Mutations in a nanobody designed against an HPF/RaiA family protein

The starting design is a nanobody that uses all three CDR loops to meet an HPF/RaiA family ribosome-associated protein from Actinomycetota, possibly a single domain of it. All structures and changes in binding are computed, not measured. Numbering is sequential along each chain.

Target: MTLPDELSIVDQTLRIGAGVEPSERPAIVEHWTSLDHRLRSFDPAAVELQLTVKERDTPSQKATLEAWIAGFPRLVATSHRTDFDAAMMEVRDDLIRQITDTKQRTEPRNNKHRRDTTRHG

Starting nanobody: QVQLQESGGGLVQAGGSLRLSCAASGRTSIIVAMGWFRQAPGKEREFVAAISGARGRTKYVDSVKGRFTISRDNSKNTVYLEMNSLKPEDTAVYYCGARRTFYDDESRPENYDYWGQGTQVTVSS

Predicted starting complex, target first:
Amino acid sequence: MTLPDELSIVDQTLRIGAGVEPSERPAIVEHWTSLDHRLRSFDPAAVELQLTVKERDTPSQKATLEAWIAGFPRLVATSHRTDFDAAMMEVRDDLIRQITDTKQRTEPRNNKHRRDTTRHG
Amino acid sequence: QVQLQESGGGLVQAGGSLRLSCAASGRTSIIVAMGWFRQAPGKEREFVAAISGARGRTKYVDSVKGRFTISRDNSKNTVYLEMNSLKPEDTAVYYCGARRTFYDDESRPENYDYWGQGTQVTVSS
């Protein structure tokens, strides 16, 4: 059973850059289902993801996943894992954690500010 | 389903200006990029400009750089094409397209999922 035009928000908004081949994109999107679930509440037009990998397949490999989400500061997740698949999982999980933390800071609750300069979106 | 409706076309003298609008309706939350293409009689639909992503990145075909500006108003789900210094060779039907992903070349019409019906721009000499 195949549903045409079904796309995850990650599949809609992920731009891959240096260090990742176009043929690898489907596998990355598939492995990032948990990130898709975290982003599902946002409009795709308000989300942009960019993945780059520097010095791939060397001891100095660095994966970087950046996110621009409306109402959020720019989020950056990095991994220095030399195993590419492990690096992809690490940046995925790090970004999920940052999104969760940002949502918690913006929710109303018993949060006594140490300063009077808190900004809301 | 997404519906796109272009407007703002017309007849203008060379050197003049026009502003095209493309309003999206329906399930617009699935759109990550919109673009303008044009088609002259007997020719293939060609890329003009696109705007994409949360950062609003833009791309233009070389022949319109410096003369055309693409912009958008997300609160109205509308994309604009401001066309200045129009030339007779800009005469065409202008189509608005929308796409659900970033991962393919945005200058290729086959990578767009939805299309409007087009608006005629005619530039007289």

In CDR1, I30 and V32 lie beside the target's Q12. In CDR2, A54, R55 and R57 gather around the strand carrying target E48. In CDR3, R100 reaches the target's N-terminal loop, F102 rests against its T13, R15 and E48, and Y103 meets its R25. Each round mutates the best design so far, called the baseline.

For round 1, R55Q with R100A, the model expects binding to fall. Binder R55 had touched target E48 and W68, while R100 had engaged D5, L7 and Q12. The variant cannot be placed reliably, so neither lost arginine can be singled out, and the baseline stands.

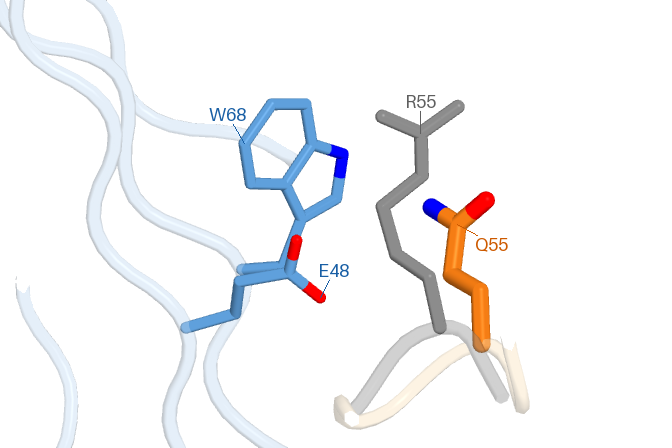
R55Q overlaid on the earlier pose near target E48 and W68, with the old side chain gray, the new one orange and target residues blue. In every panel, a dashed line is a polar contact in that particular model; the text goes by what most predictions agree on, which may be fewer bonds.

Against the baseline, I30V in round 2 leaves predicted affinity about level. A backbone hydrogen bond to target Q12 gives way to a faint contact, and binder R57 loses its salt bridge to E48. Neither interaction appears essential, and the mutation is not kept.

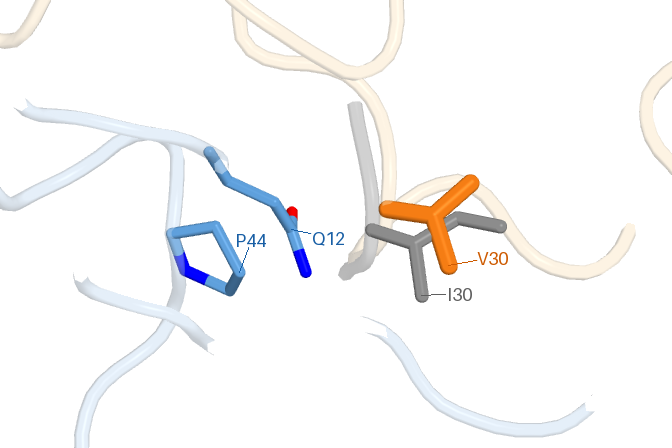
I30V with target Q12 and P44.

In round 3, S29R raises predicted binding. The CDR1 serine only grazed target D43, P44 and A45, whereas arginine forms a salt bridge with D43, plausibly securing this loop. Binder A54 also gains contact with W68. S29R enters the baseline.

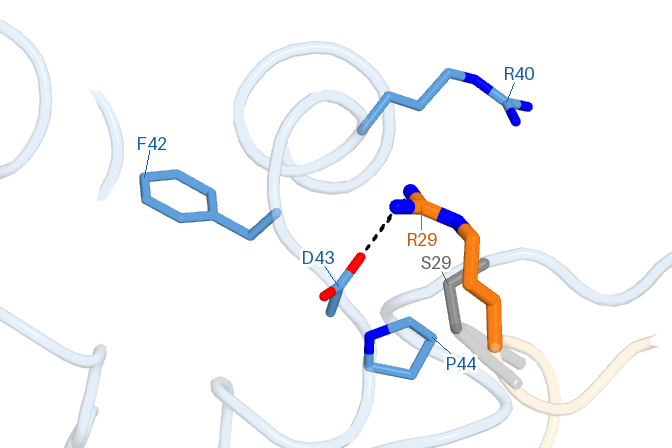
S29R with target R40, F42, D43 and P44.

For T101R with F102K in round 4, the model expects binding to fall sharply, and both are discarded. These CDR3 residues had covered target Q12, T13, R15 and E48, and no dependable pose remains. Losing the aromatic ring and adding positive charge near R15 could each contribute.

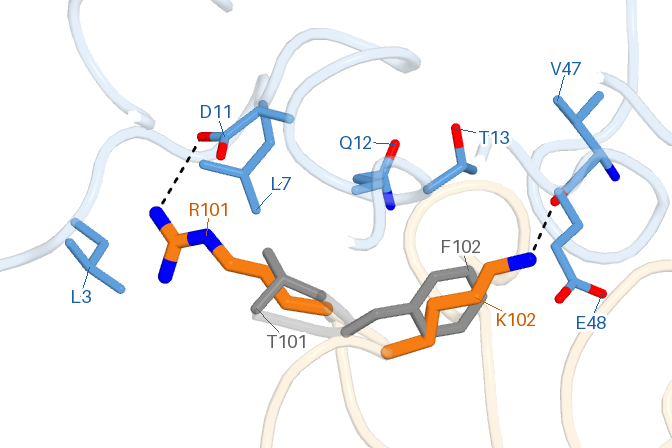
T101R and F102K with target residues including Q12, T13 and E48.

Relative to the baseline, I31Y with A54V in round 5 raises predicted affinity. Binder position 31 stays peripheral, brushing target A45. Valine 54 keeps alanine's contacts with A46, V47 and W68 and its backbone hydrogen bond to E48, and now also presses against E48, suggesting a snugger fit. Binder R29 settles against D43, while R57 loses its E48 salt bridge. Both mutations are carried forward.

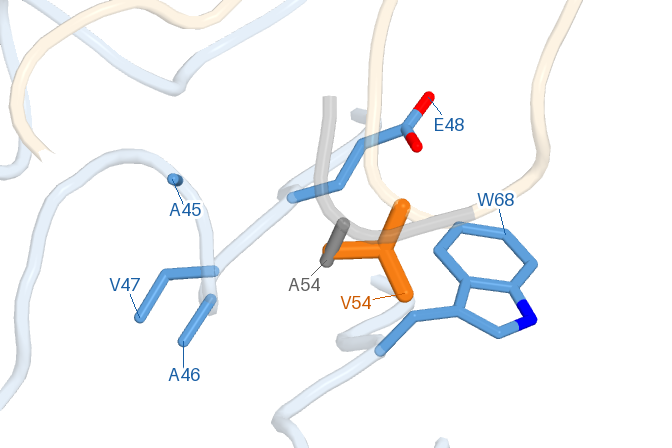
A54V with target A45, A46, V47, E48 and W68.

In round 6, R27V with R57L greatly lowers predicted binding. Binder position 27 has no stable contact either way. R57 had lain against target R15 despite their like charges, whereas leucine merely skims E48, and R100 loses its backbone hydrogen bond to Q12. The lost contacts may matter, but the mutations cannot be separated, and neither is kept.

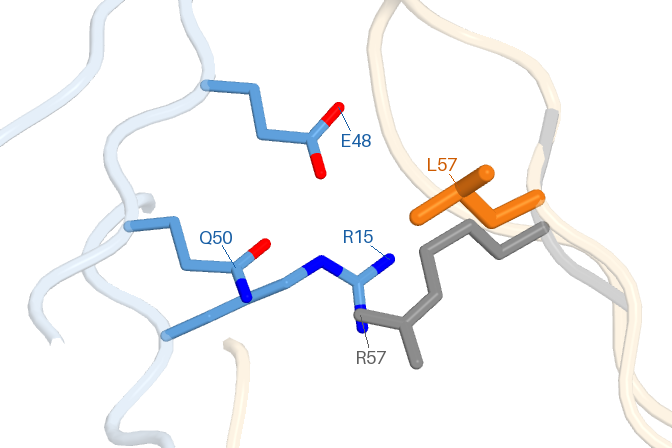
R57L with target R15, E48 and Q50.

For round 7, I30V with V54T, the model expects a large fall in binding, and the baseline stands. The variant has no reliable pose. I30 had only brushed target Q12 and P44, and I30V was tolerated earlier, so suspicion falls on threonine, which brings a hydroxyl to the largely nonpolar A46, V47 and W68 patch.

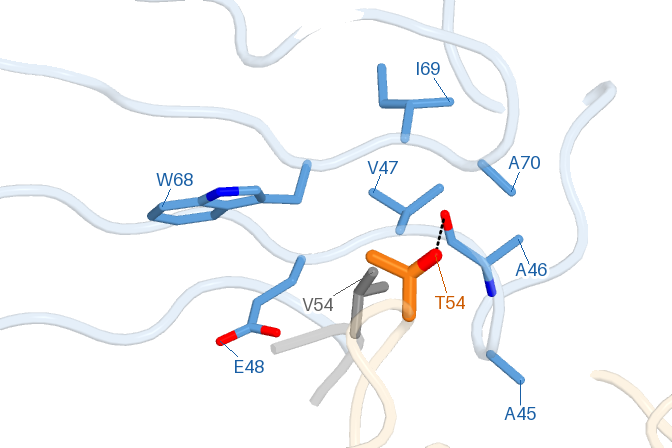
V54T with target residues including A46, V47, E48 and W68.

Compared with the baseline, R29S in round 8 sharply lowers predicted affinity. Arginine had provided packing and a salt bridge at target D43, plus a backbone hydrogen bond with A45. Serine holds none of these, suggesting that this part of CDR1 loses its anchor. R29 stays.

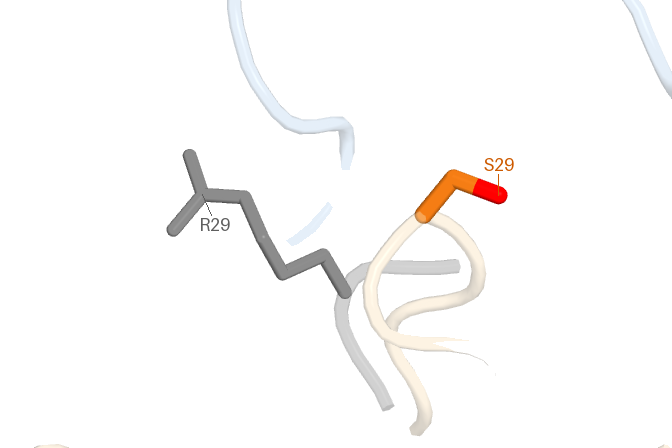
R29S, with the earlier binder overlaid on the new pose.

In round 9, V32I lowers predicted binding by a wide margin and is dropped. Isoleucine keeps the CDR1 valine's contact with target P44 and adds A45. These contacts do not explain the loss, although the extra carbon may crowd the site.

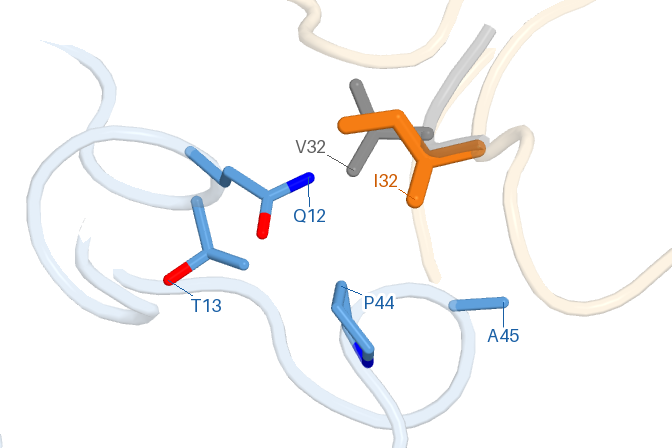
V32I with target Q12, T13, P44 and A45.

For R100I in round 10, the model expects binding to fall steeply. Isoleucine retains the contact with target L7 and the backbone hydrogen bond to Q12, but no longer touches P4 or hydrogen-bonds to its backbone. Although binder V32 gains contact with Q12, the N-terminal loop seems to need arginine's long, polar reach. R100 stays.

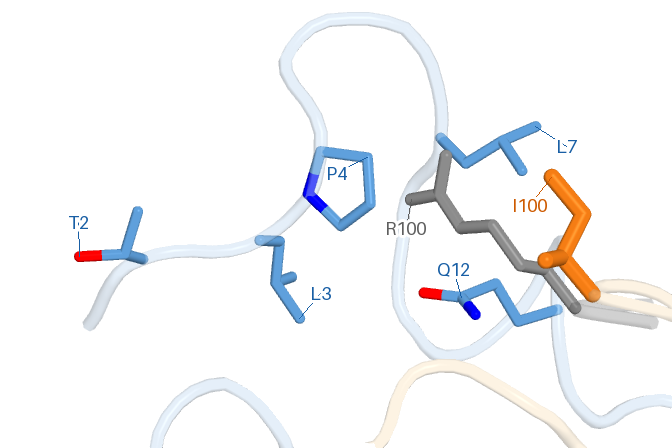
R100I with target T2, L3, P4, L7 and Q12.

Against the baseline, S52D in round 11 greatly lowers predicted affinity and is discarded. The CDR2 serine's hydrogen bond to target R15 becomes a salt bridge, but binder R55 loses its backbone hydrogen bond to E48, and R29 trades its D43 salt bridge for a hydrogen bond to the F42 backbone. The new charge pair apparently costs more elsewhere than it supplies.

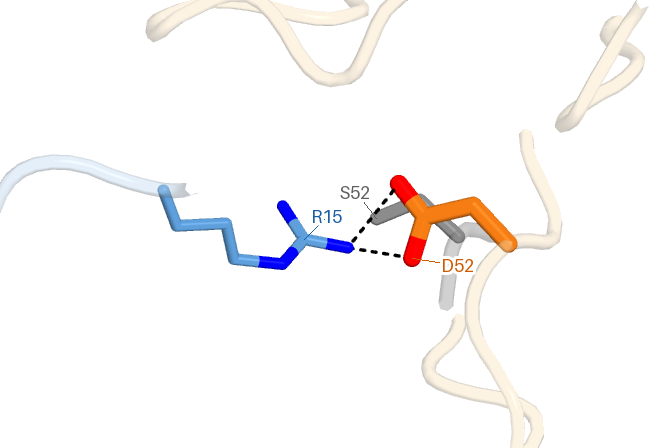
S52D with target R15.

In round 12, Y31I raises predicted binding and joins the baseline. Both residues only graze target A45, and binder R100 loses contacts with L7 and Q12, so the contacts do not account for the gain. With I31 restored, A54V is the only difference from the round 3 design, which credits valine with the net improvement since then.

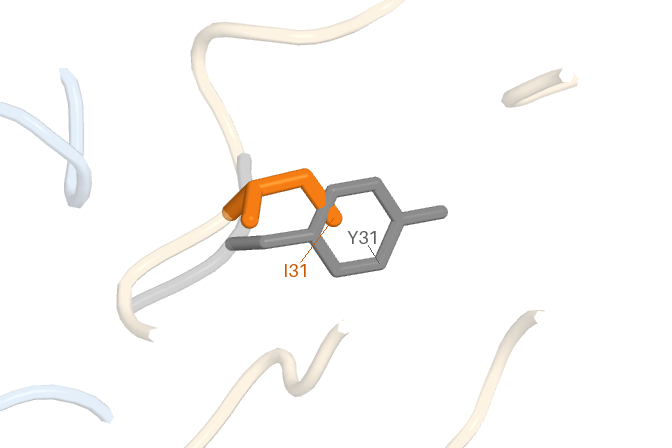
Y31I, with no target residue close enough to be drawn.

For R55E with D113Y in round 13, the model expects a large fall in binding, and neither is kept. The variant cannot be placed with confidence. Binder D113 had no stable contact, whereas R55 had a salt bridge to target E48, a hydrogen bond to Q50 and packing against W68. Repulsion between the new glutamate and E48 is a likely, though unisolated, cause.

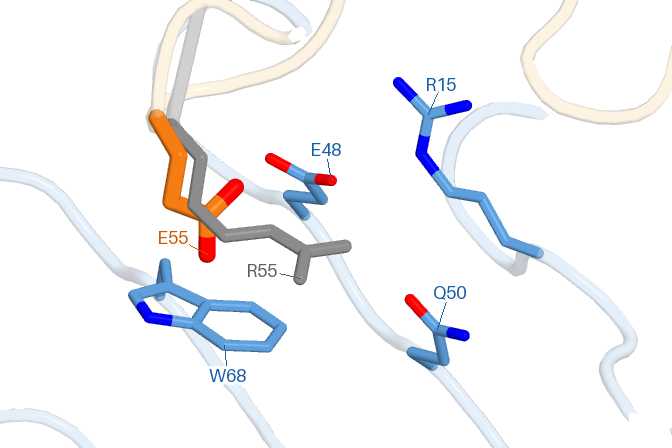
R55E overlaid on the earlier pose near target R15, E48, Q50 and W68.

Relative to the baseline, R29S with T101S in round 14 raises predicted affinity. Binder R29 has no salt bridge in this baseline, and unlike in round 8, serine preserves the contact with target D43 and the backbone hydrogen bond with A45. S101 stays against Q12 and adds a hydrogen bond to the D11 backbone. Binder S52 gains a backbone hydrogen bond to R15, and F102 reaches L14. Both mutations are kept, and share the credit.

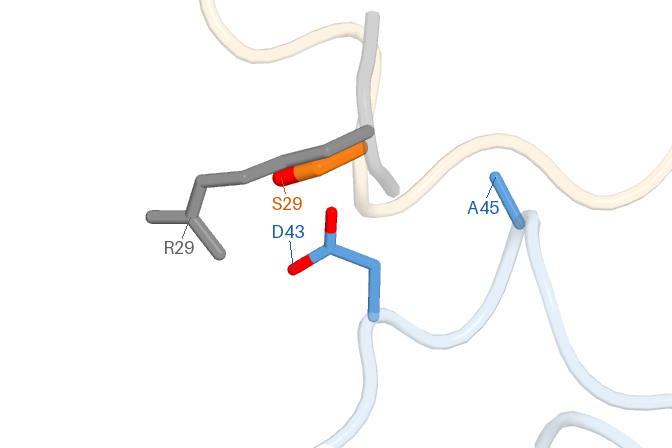
R29S with target D43 and A45.

In round 15, S29G with G53V keeps predicted binding about steady, and the baseline stands. Glycine 29 gives up target D43 but retains the A45 backbone hydrogen bond, while valine 53 adds packing against A45. Binder S52 switches its hydrogen bonding from R15 to E48, and V54 loses its backbone hydrogen bond to E48. Gains and losses appear to cancel.

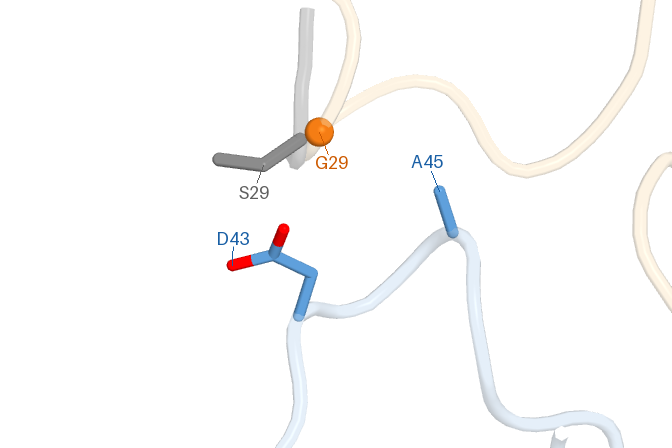
S29G with target D43 and A45.

For V54A with S101E in round 16, the model expects binding to fall sharply, and both are dropped. No reliable pose is found. Alanine offers less surface to target A46, V47, E48 and W68, though earlier designs tolerated it. Glutamate replaces a small hydrogen bond donor with a negative charge near target D11, which may be the greater burden.

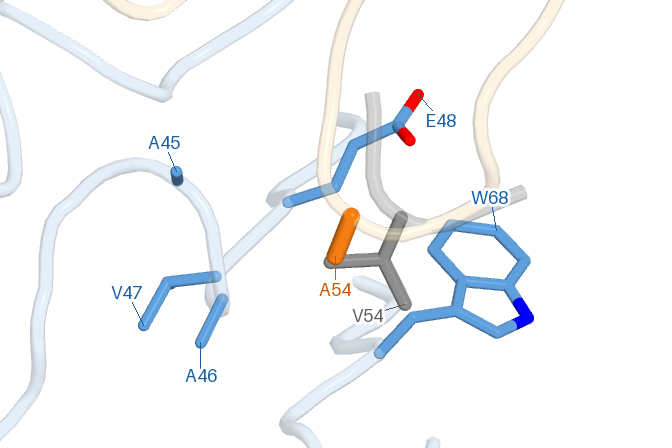
V54A with target A45, A46, V47, E48 and W68.

The best design overall comes from round 14. It differs from the start only by A54V and T101S, has a confidently modelled interface, and is predicted to bind far better.

Final nanobody: QVQLQESGGGLVQAGGSLRLSCAASGRTSIIVAMGWFRQAPGKEREFVAAISGVRGRTKYVDSVKGRFTISRDNSKNTVYLEMNSLKPEDTAVYYCGARRSFYDDESRPENYDYWGQGTQVTVSS

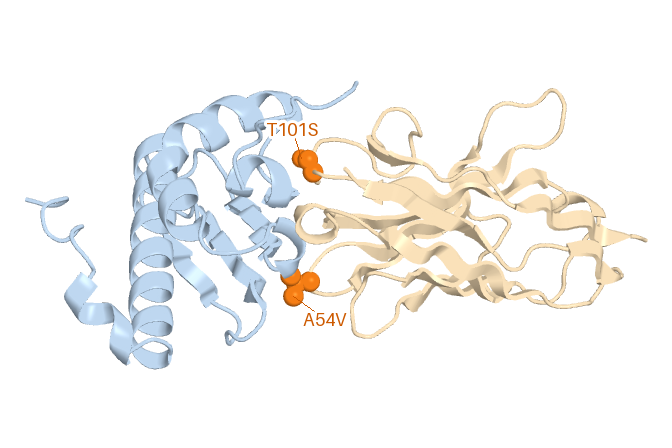
The final complex, with the target pale blue, the binder pale orange and side chains that differ from the start as orange spheres.

For this target, the predictions favor valine at binder position 54 against the A46, V47 and W68 patch, arginine at 55 for E48 and Q50, and serine at 52 beside R15. In CDR3 they favor arginine at 100 for the N-terminal loop, a small hydroxyl side chain at 101 near D11 and Q12, and the retained aromatics F102, across T13 to R15, and Y103, by M1 and R25. In CDR1 they favor valine at 32 against P44 and isoleucine over tyrosine at 31. At 29, keeping the backbone hydrogen bond with A45 seems to matter more than any one side chain.

The predictions argue against isoleucine at 32 or 100 and aspartate at 52. On the weaker evidence of paired mutations, they also disfavor threonine at 54, replacing R55 or R57, and charged residues at 101 or 102.